# Minibinder mutations against a PTS EIIA type-2 domain protein

The target was the PTS EIIA type-2 domain-containing protein from the Sinorhizobium/Ensifer group.

Target sequence: MQIDDFHWQRELIIKTPCLDRRSALHTIAEDLSERSGIEVRDLFEALEVREALGSTGFGGGFALPHALVPALRSPVKVLMTLRNGIDFSSPDDRPVDILLAVLWPRGEHQGFLPALAKLCRPFRSVRVLDGLRGAQSRTEAMMVLQMFTSPEGLPSLNRKVVGEKAI

Starting binder sequence: MTAKEIIEKVKEGLEKYGEEWKNKFAGLFVNFVIDLEDIIKYSKNEEHRKQAKELLKEMHKINESQ

In silico complex, binder last:
Amino acid sequence: MQIDDFHWQRELIIKTPCLDRRSALHTIAEDLSERSGIEVRDLFEALEVREALGSTGFGGGFALPHALVPALRSPVKVLMTLRNGIDFSSPDDRPVDILLAVLWPRGEHQGFLPALAKLCRPFRSVRVLDGLRGAQSRTEAMMVLQMFTSPEGLPSLNRKVVGEKAI
Amino acid sequence: MTAKEIIEKVKEGLEKYGEEWKNKFAGLFVNFVIDLEDIIKYSKNEEHRKQAKELLKEMHKINESQ
């Protein structure tokens, strides 16, 4: 799964009025069902079963709902922002208002963690998260992502998290 | 966090949670994978890079043993 292989316009849901974790996961499942052809119920159950093992909250109001799905033939993802933060049982107890959901084919385990790490890097930046919180449309959110994750000008990974003393 | 602090916390997480870490605290697990990758690529301290490589292999093994 490569970030430059995705059309962010189709993989963005902006300012969704979800009220809780269950409704957020269901909205995610509905979107991913449209692009995978797998029934909403199956995707929703996969996400819920995985979340029950332990919260996928990152901290900072960001979460990474994810699941391995047997019927899936290629990865699908969606980035969703919420109008209001919801309880996601995050490790820092902060409500989550930005979710990156990833569904991955079962049996393709080797690529999964590297792909998650690559996809999650931009969202470790407070500037990226705050920019997304200010976005009121897919177009605005896409501009934020392009500014900080442009293929030819990706924000330097060493600007935000690296160094003997800066981490 | 410094590279030393990251290495220490990854060691603690592996000892405390083992294979359950990736499920119980997935966000933290992925965050540390990213931190270790950055230490390997950018740290000027050879011992830290070596330790980060060893720990990253262990985290990948946990993920791939499913």

All structures and mutation effects described here were predicted by computation rather than measured.

## Helix 3 and the binder's chain ends

The first mutant combined Thr2Ile and Val30Ile, and its predicted effect relative to the starting binder was positive. In binder helix 3, Val30 had rested against target Phe58 and Cys120. Isoleucine, one carbon larger, kept both and also reached target Leu116 and Ala117. In the binder's N-terminal loop, Thr2 had lacked a stable partner, while Ile2 grazed target Val162. Better filling of a nonpolar patch was a plausible explanation, but the binder also shifted on the target, and neither mutation was tried alone. This mutant became the working design.

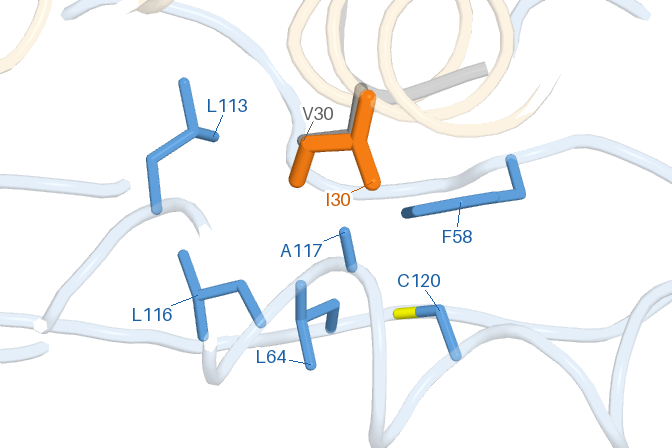
Binder Val30Ile, with the old side chain in gray, the new one in orange, and target residues including Phe58, Leu116, Ala117 and Cys120 in blue. Each close-up shows one of several predicted models, with close polar atoms joined by dashes; the text goes by what most predictions agree on, which may be fewer bonds.

Gln66Ser had a neutral predicted effect. At the binder's C-terminus, glutamine and serine each only brushed target His109, so shortening this polar side chain had little interaction to disturb. Gln66 stayed.

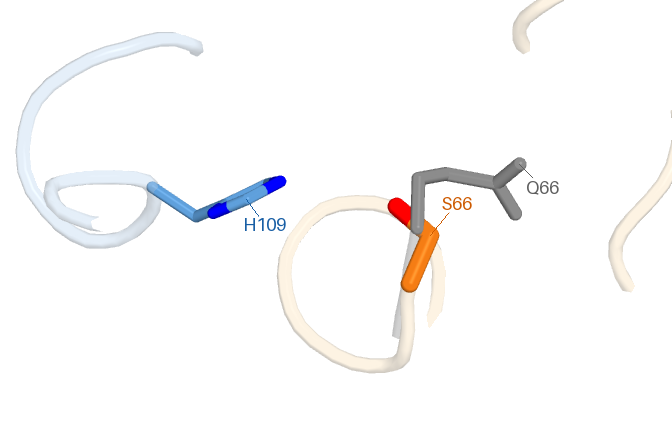
Binder Gln66Ser beside target His109.

With Ala3Trp, the prediction was essentially unchanged. Neither alanine nor tryptophan made a lasting target contact from this site in binder helix 1. A large aromatic ring apparently offered nothing without a surface to lie against, and it was not kept.

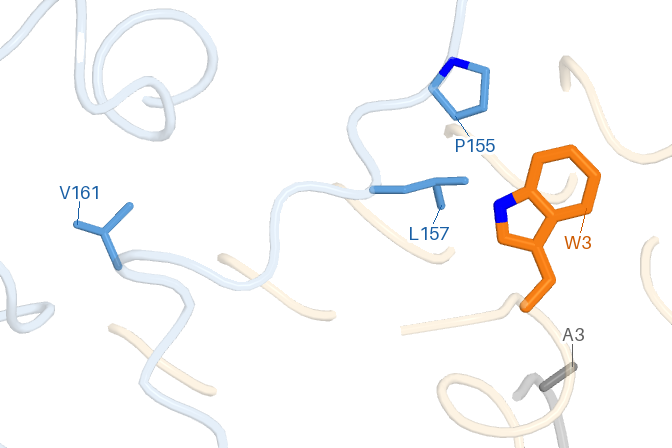
Binder Ala3Trp with target Pro155, Leu157 and Val161.

Val33Phe, in helix 3, came out neutral. Valine had contacted target Leu113, and the larger ring extended to target Pro114 and Ala117 as well. Around it, binder His60 traded target Leu113 for Pro114, while binder Ile30 and Ile34 both lost target Cys120. The gains and losses may have cancelled, and the working design retained valine.

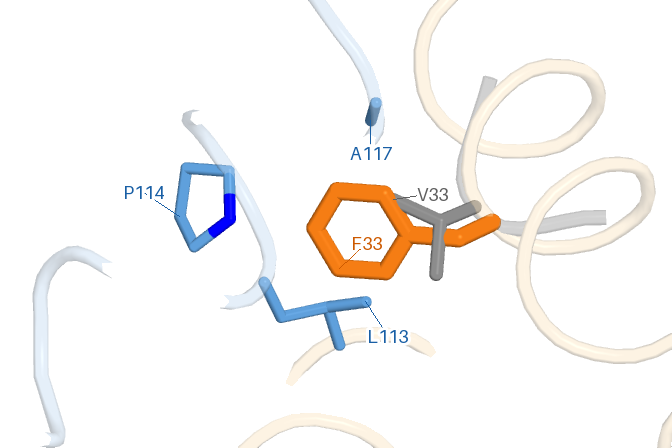
Binder Val33Phe with target Leu113, Pro114 and Ala117.

Asp35Glu made no appreciable difference to the prediction. Either acid formed a salt bridge from helix 3 to target Arg124, suggesting that the flexible arginine could accommodate an extra methylene in its partner. Binder Ile34 lost its contact with target Cys120, as did binder Glu64 with target Gln110, at no evident cost. Asp35 remained.

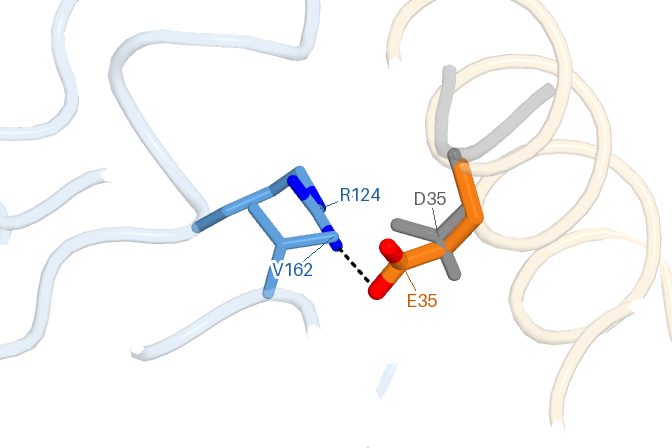
Binder Asp35Glu with target Arg124 and Val162.

The predicted effect of Lys9Glu, a charge reversal in helix 1, was negligible. Neither side chain engaged the target consistently in this pose, which probably explained the indifference to charge. Binder Ile30 came away from target Cys120, and the mutation was set aside.

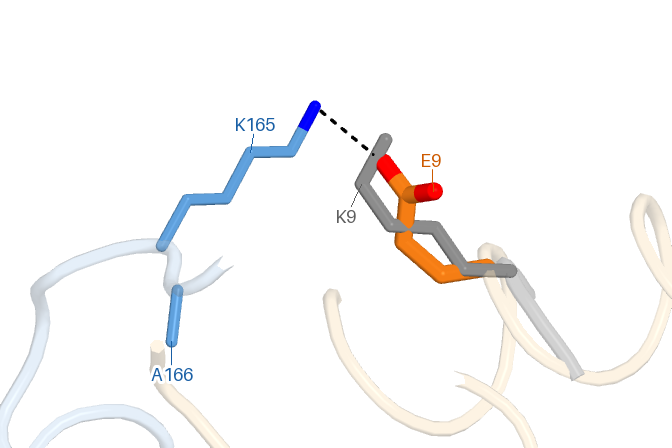
Binder Lys9Glu with target Lys165 and Ala166.

## The start of helix 3 and the adjoining loop

Ala26Gln had a negative predicted effect. The binder's alanine had sat in light contact with target Arg50, Ser55, Thr56 and His66. Glutamine hydrogen-bonded to Arg50 and His66 and pressed against Thr56 and His66, while binder Ile30 lost target Ala117. The new bonds may not have repaid the cost of fitting a long polar side chain into a close space and stripping it of water. The working design kept alanine.

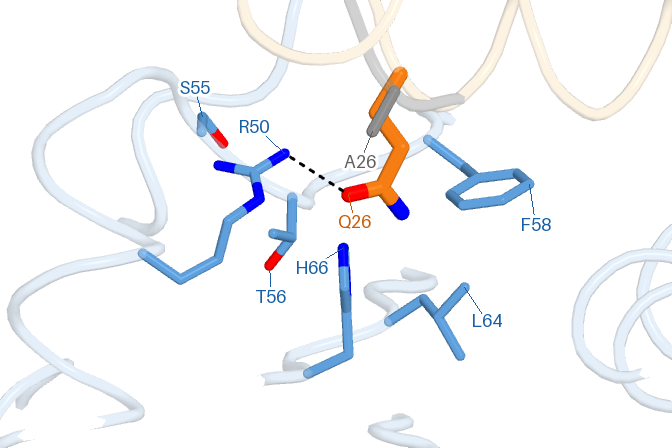
Binder Ala26Gln among target residues including Arg50, Ser55, Thr56 and His66.

For Ala26Gly, the predicted effect was strongly negative. Glycine formed a main-chain hydrogen bond with the backbone of target Ser55, binder Leu28 gained target Pro91, and binder Ile30 lost target Cys120. These contacts did not account for so large a drop. Glycine favors helices much less than alanine does, so removing the methyl may have loosened both helix 3 and its fit to the target. Alanine, preferred over both a larger and a smaller residue, was retained.

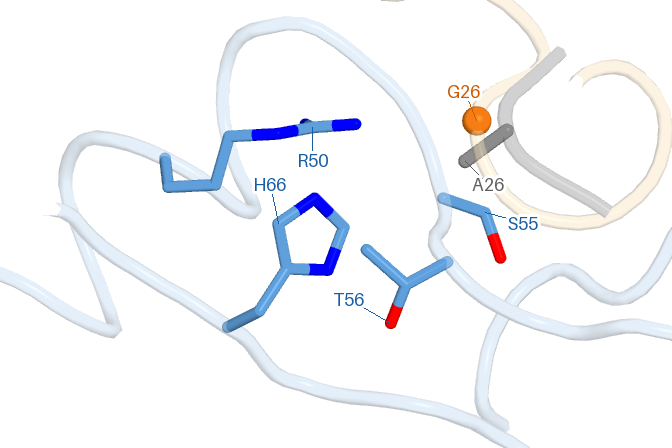
Binder Ala26Gly with target Arg50, Ser55, Thr56 and His66.

Phe25Arg, in the loop before helix 3, had a positive predicted effect. Phenylalanine had found no regular partner, whereas arginine hydrogen-bonded to the backbone of target Ala166. The binder repositioned, bringing its Lys9 and Glu12 against the target's terminal Ile167 and giving its Lys16 a hydrogen bond to that residue's backbone. Binder Ile30 lost target Ala117. A long hydrogen-bond donor suits exposed backbone oxygens, though the benefit may have come from the broader engagement of the target's tail. Arg25 entered the working design.

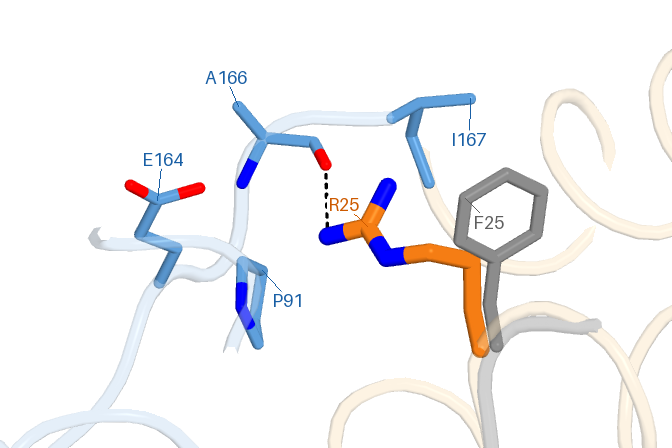
Binder Phe25Arg with target Pro91, Glu164, Ala166 and Ile167.

## Helix 4 and the surface around target Leu113

The predicted effect of Asn63Phe was positive. From binder helix 4, asparagine had hydrogen-bonded to the backbone of target His109 and leaned on target Leu113. Phenylalanine gave up that bond and lay against target Phe112, Leu113 and Leu116, and covering this nonpolar cluster probably outweighed the loss. Elsewhere, binder Asn23 gained packing against target Arg50, while binder Lys22 lost both an unfavorable approach to that like-charged arginine and a hydrogen bond to target His66. Phe63 was carried forward.

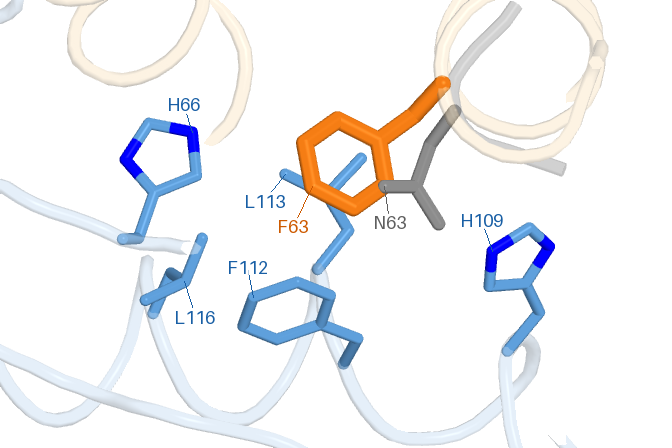
Binder Asn63Phe with target His66, His109, Phe112, Leu113 and Leu116.

## The target's C-terminal tail and Arg124

Leu28Phe left the prediction about where it was. In helix 3, leucine had nestled against target Glu164, Lys165 and Ile167, while phenylalanine met target Pro91 instead. Binder Lys9 lost target Ile167, binder Arg25 lost its bond to target Ala166, and binder Ile30 lost target Cys120. Ring-to-proline packing may have compensated, or the tail contacts may have been worth little. Leucine stayed.

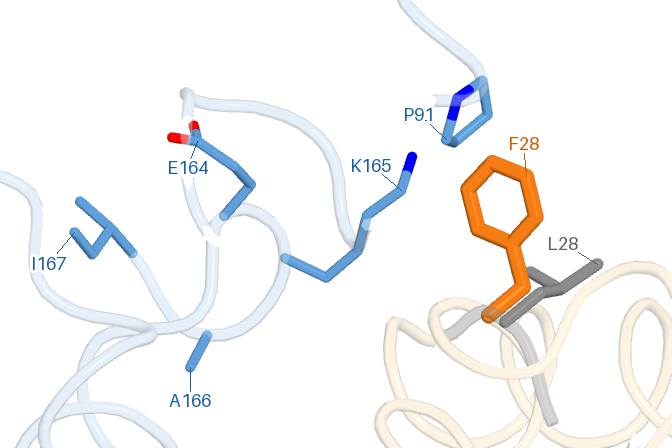
Binder Leu28Phe with target Pro91 and the tail from Glu164 to Ile167.

At the same position, Leu28Met was also neutral. The flexible methionine gave up leucine's tail contacts without settling on any others. The pose moved, and binder Lys9 and Lys16 both let go of target Ile167. That so much could be lost without penalty suggested that this particular grip on the tail was dispensable. The mutation was not adopted.

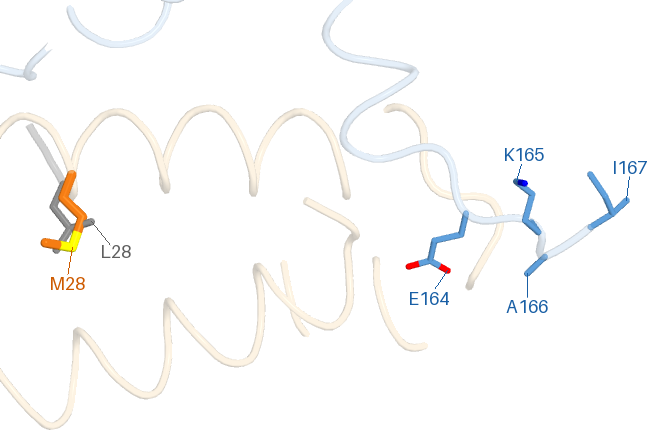
Binder Leu28Met with target Glu164, Lys165, Ala166 and Ile167.

Asp35Glu was tried again on the updated working design, with no clear predicted effect. The salt bridge to target Arg124 persisted, although binder Arg25, Leu28 and Ile30 lost their respective contacts with target Ala166, Ile167 and Cys120. In both backgrounds, either length of acid seemed to serve. Aspartate was left in place.

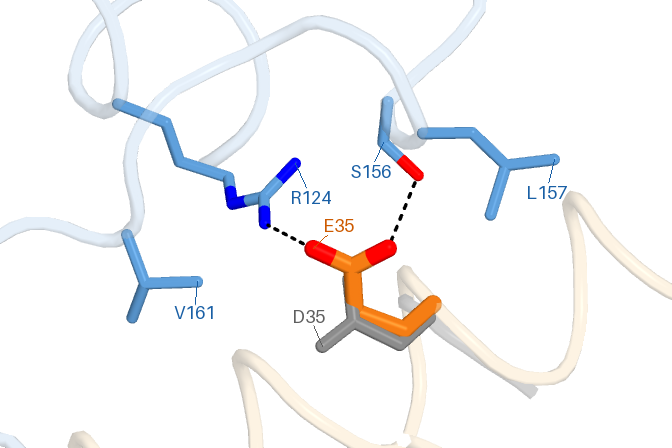
Binder Asp35Glu with target Arg124, Ser156, Leu157 and Val161.

Arg25His proved neutral in the prediction. The shorter histidine lost arginine's hydrogen bond to the backbone of target Ala166 and found no replacement, and binder Lys9 and Lys16 detached from target Ile167. This argued against crediting the earlier Phe25Arg gain to those contacts alone. A polar residue may simply have suited this binder loop better than phenylalanine did. The working design kept Arg25.

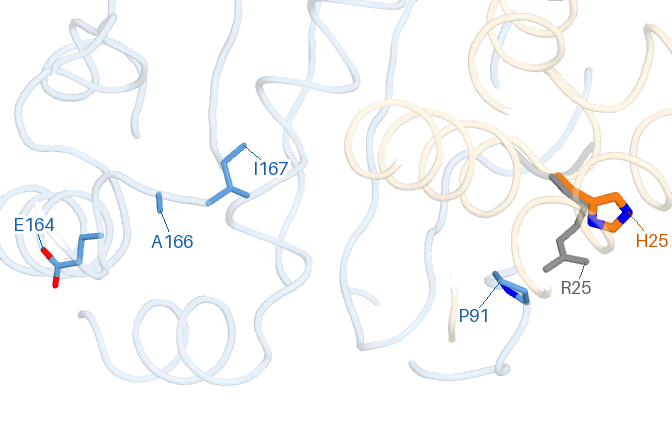
Binder Arg25His with target Pro91, Glu164, Ala166 and Ile167.

## Helix 2 and the patch around target Phe58

The Lys22Ala mutant showed no real change in the prediction. This helix 2 residue hydrogen-bonded to target Arg50 through its own backbone, so alanine could make the same bond without the long charged side chain. Contacts from binder Lys9 to target Ile167 and from binder Ile30 to target Cys120 dropped out. Lysine was retained.

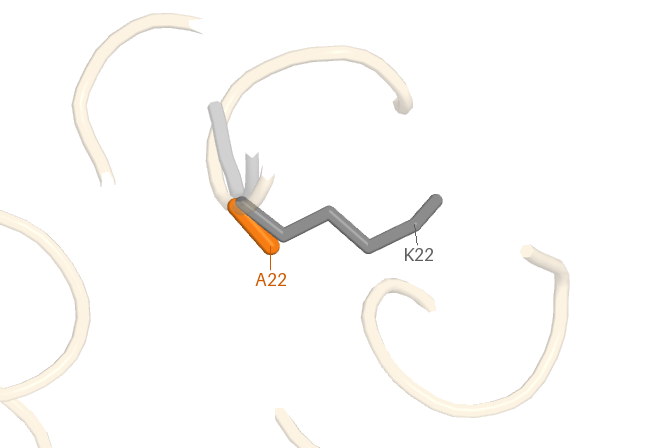
Binder Lys22Ala, with no target residue near enough to be drawn.

Asn23Tyr and Ile30Tyr were introduced together, and their predicted effect was negative. In helix 2, Tyr23 preserved asparagine's packing against target Arg50 and Leu53 but lost the backbone hydrogen bond to Arg50. In helix 3, Tyr30 kept target Phe58 and Leu116, lost Cys120, and reached Leu64, Leu113 and His66, hydrogen-bonding to the histidine. Binder Glu64 also lost target Gln110. The bulky phenol may have crowded the nonpolar patch, or the missing bond to Arg50 may have mattered; the pair could not distinguish these explanations. Both mutations were dropped.

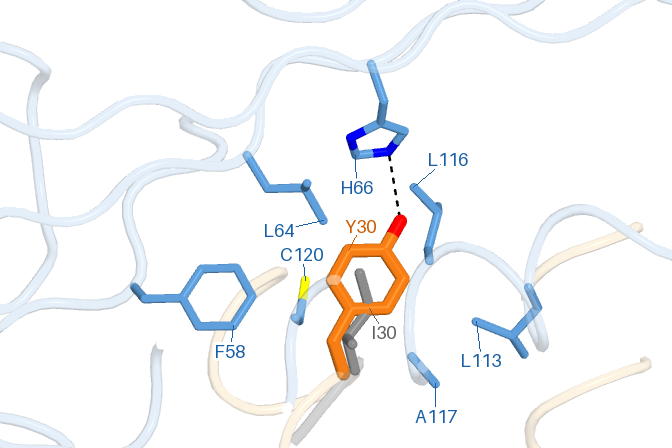
Binder Ile30Tyr among target residues including Phe58, Leu64, His66, Leu116 and Cys120.

## The rim of the interface

Glu12Phe, in helix 1, had a neutral predicted effect. Glutamate had only skimmed target Ile167, and the ring made fuller nonpolar contact with it. Meanwhile, binder Lys9 lost its packing there, and binder Lys16 and Arg25 lost their hydrogen bonds to the tail's backbone. One way of holding the tail seemed to have replaced another, and Glu12 stayed.

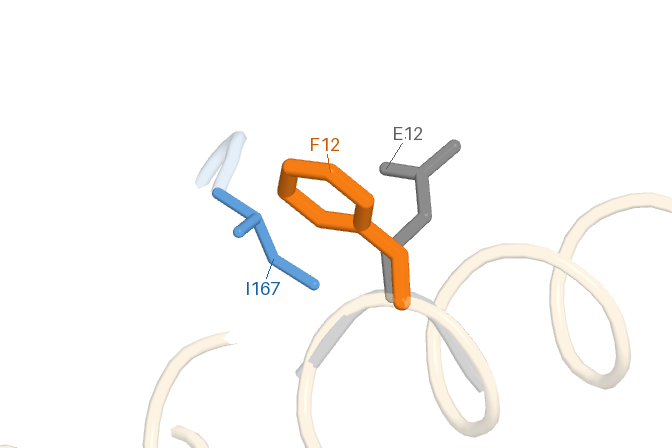
Binder Glu12Phe beside target Ile167.

For the mutant pairing Met1Asp with Met59Trp, the predicted effect was negative. The binder's N-terminal methionine had lain against target Lys165, but aspartate made no lasting contact despite its complementary charge. In helix 4, tryptophan only grazed target Leu113, as methionine had. Binder Ile2 gained target Leu157, binder Tyr17 gained target Ile167, and the backbone of binder Asn31 bonded to target Arg124. The contacts did not clearly explain the decline, and neither mutation could be singled out. Both methionines were kept.

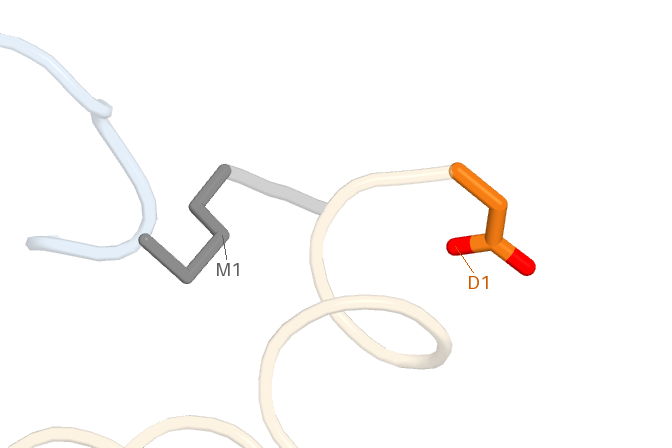
Binder Met1Asp, with the old binder overlaid on the new pose and no target residue close enough to be drawn.

Lys24Ser changed the prediction little. From helix 2, both residues made only glancing contact with target Leu53 and Gly54, so lysine's length and charge appeared to add little there. Binder Ile30 lost target Cys120, and the working design was left as it stood.

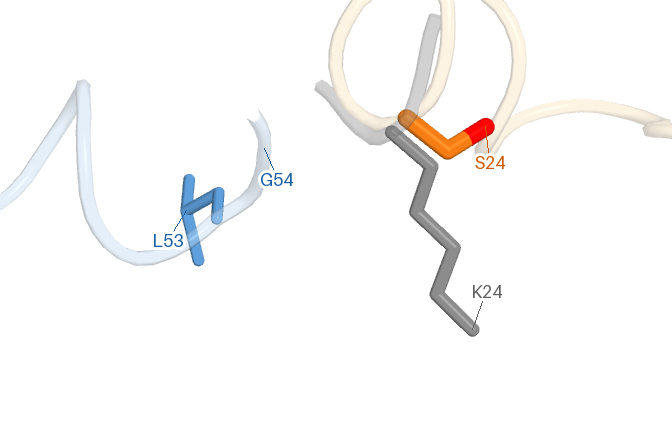
Binder Lys24Ser with target Leu53 and Gly54.

## The whole interface

The best design carried Thr2Ile, Phe25Arg, Val30Ile and Asn63Phe. Their combined predicted effect relative to the starting binder was strongly positive, and the interface was modelled with confidence.

Final binder sequence: MIAKEIIEKVKEGLEKYGEEWKNKRAGLFINFVIDLEDIIKYSKNEEHRKQAKELLKEMHKIFESQ

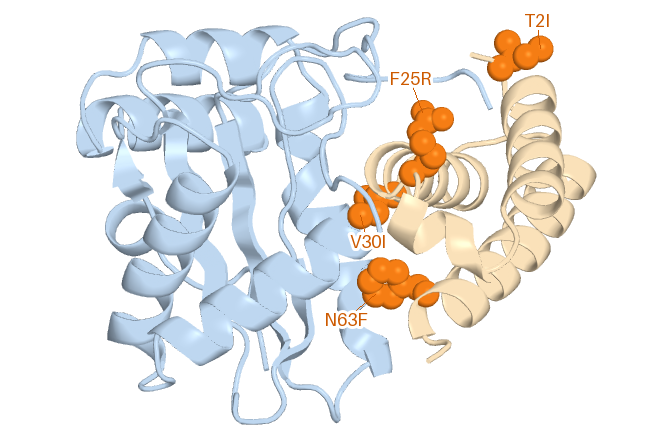
The final complex, with the target in pale blue, the binder in pale orange, and the side chains that differ from the start as orange spheres.

The predictions favored a binder that covered the nonpolar surface formed by target Phe58, Phe112, Leu113 and Leu116. The clearest support was for an aromatic ring at binder position 63. A branched aliphatic residue appeared to suit binder position 30, although that site was only ever changed alongside another. Binder Phe29, Val33, Ile34 and His60 completed the packing along the target helix. Beside them, binder Glu37 and Asp38 paired with target Arg121, and either aspartate or glutamate at binder position 35 paired with target Arg124. These charges were never removed, so their individual worth remained untested.

The predictions also favored a small, helix-forming alanine at binder position 26 and a polar residue, arginine or histidine, at position 25. Binder positions 22 and 23 held target Arg50 through their backbones, while individual contacts with the target's tail often came and went without consequence. The changes to avoid were glutamine and especially glycine at binder position 26, tyrosines at 23 and 30 together, and Met1Asp combined with Met59Trp. Extra contacts alone did not ensure better predicted binding: added bulk helped most clearly where a nonpolar side chain met a nonpolar surface that seemed to have room for it.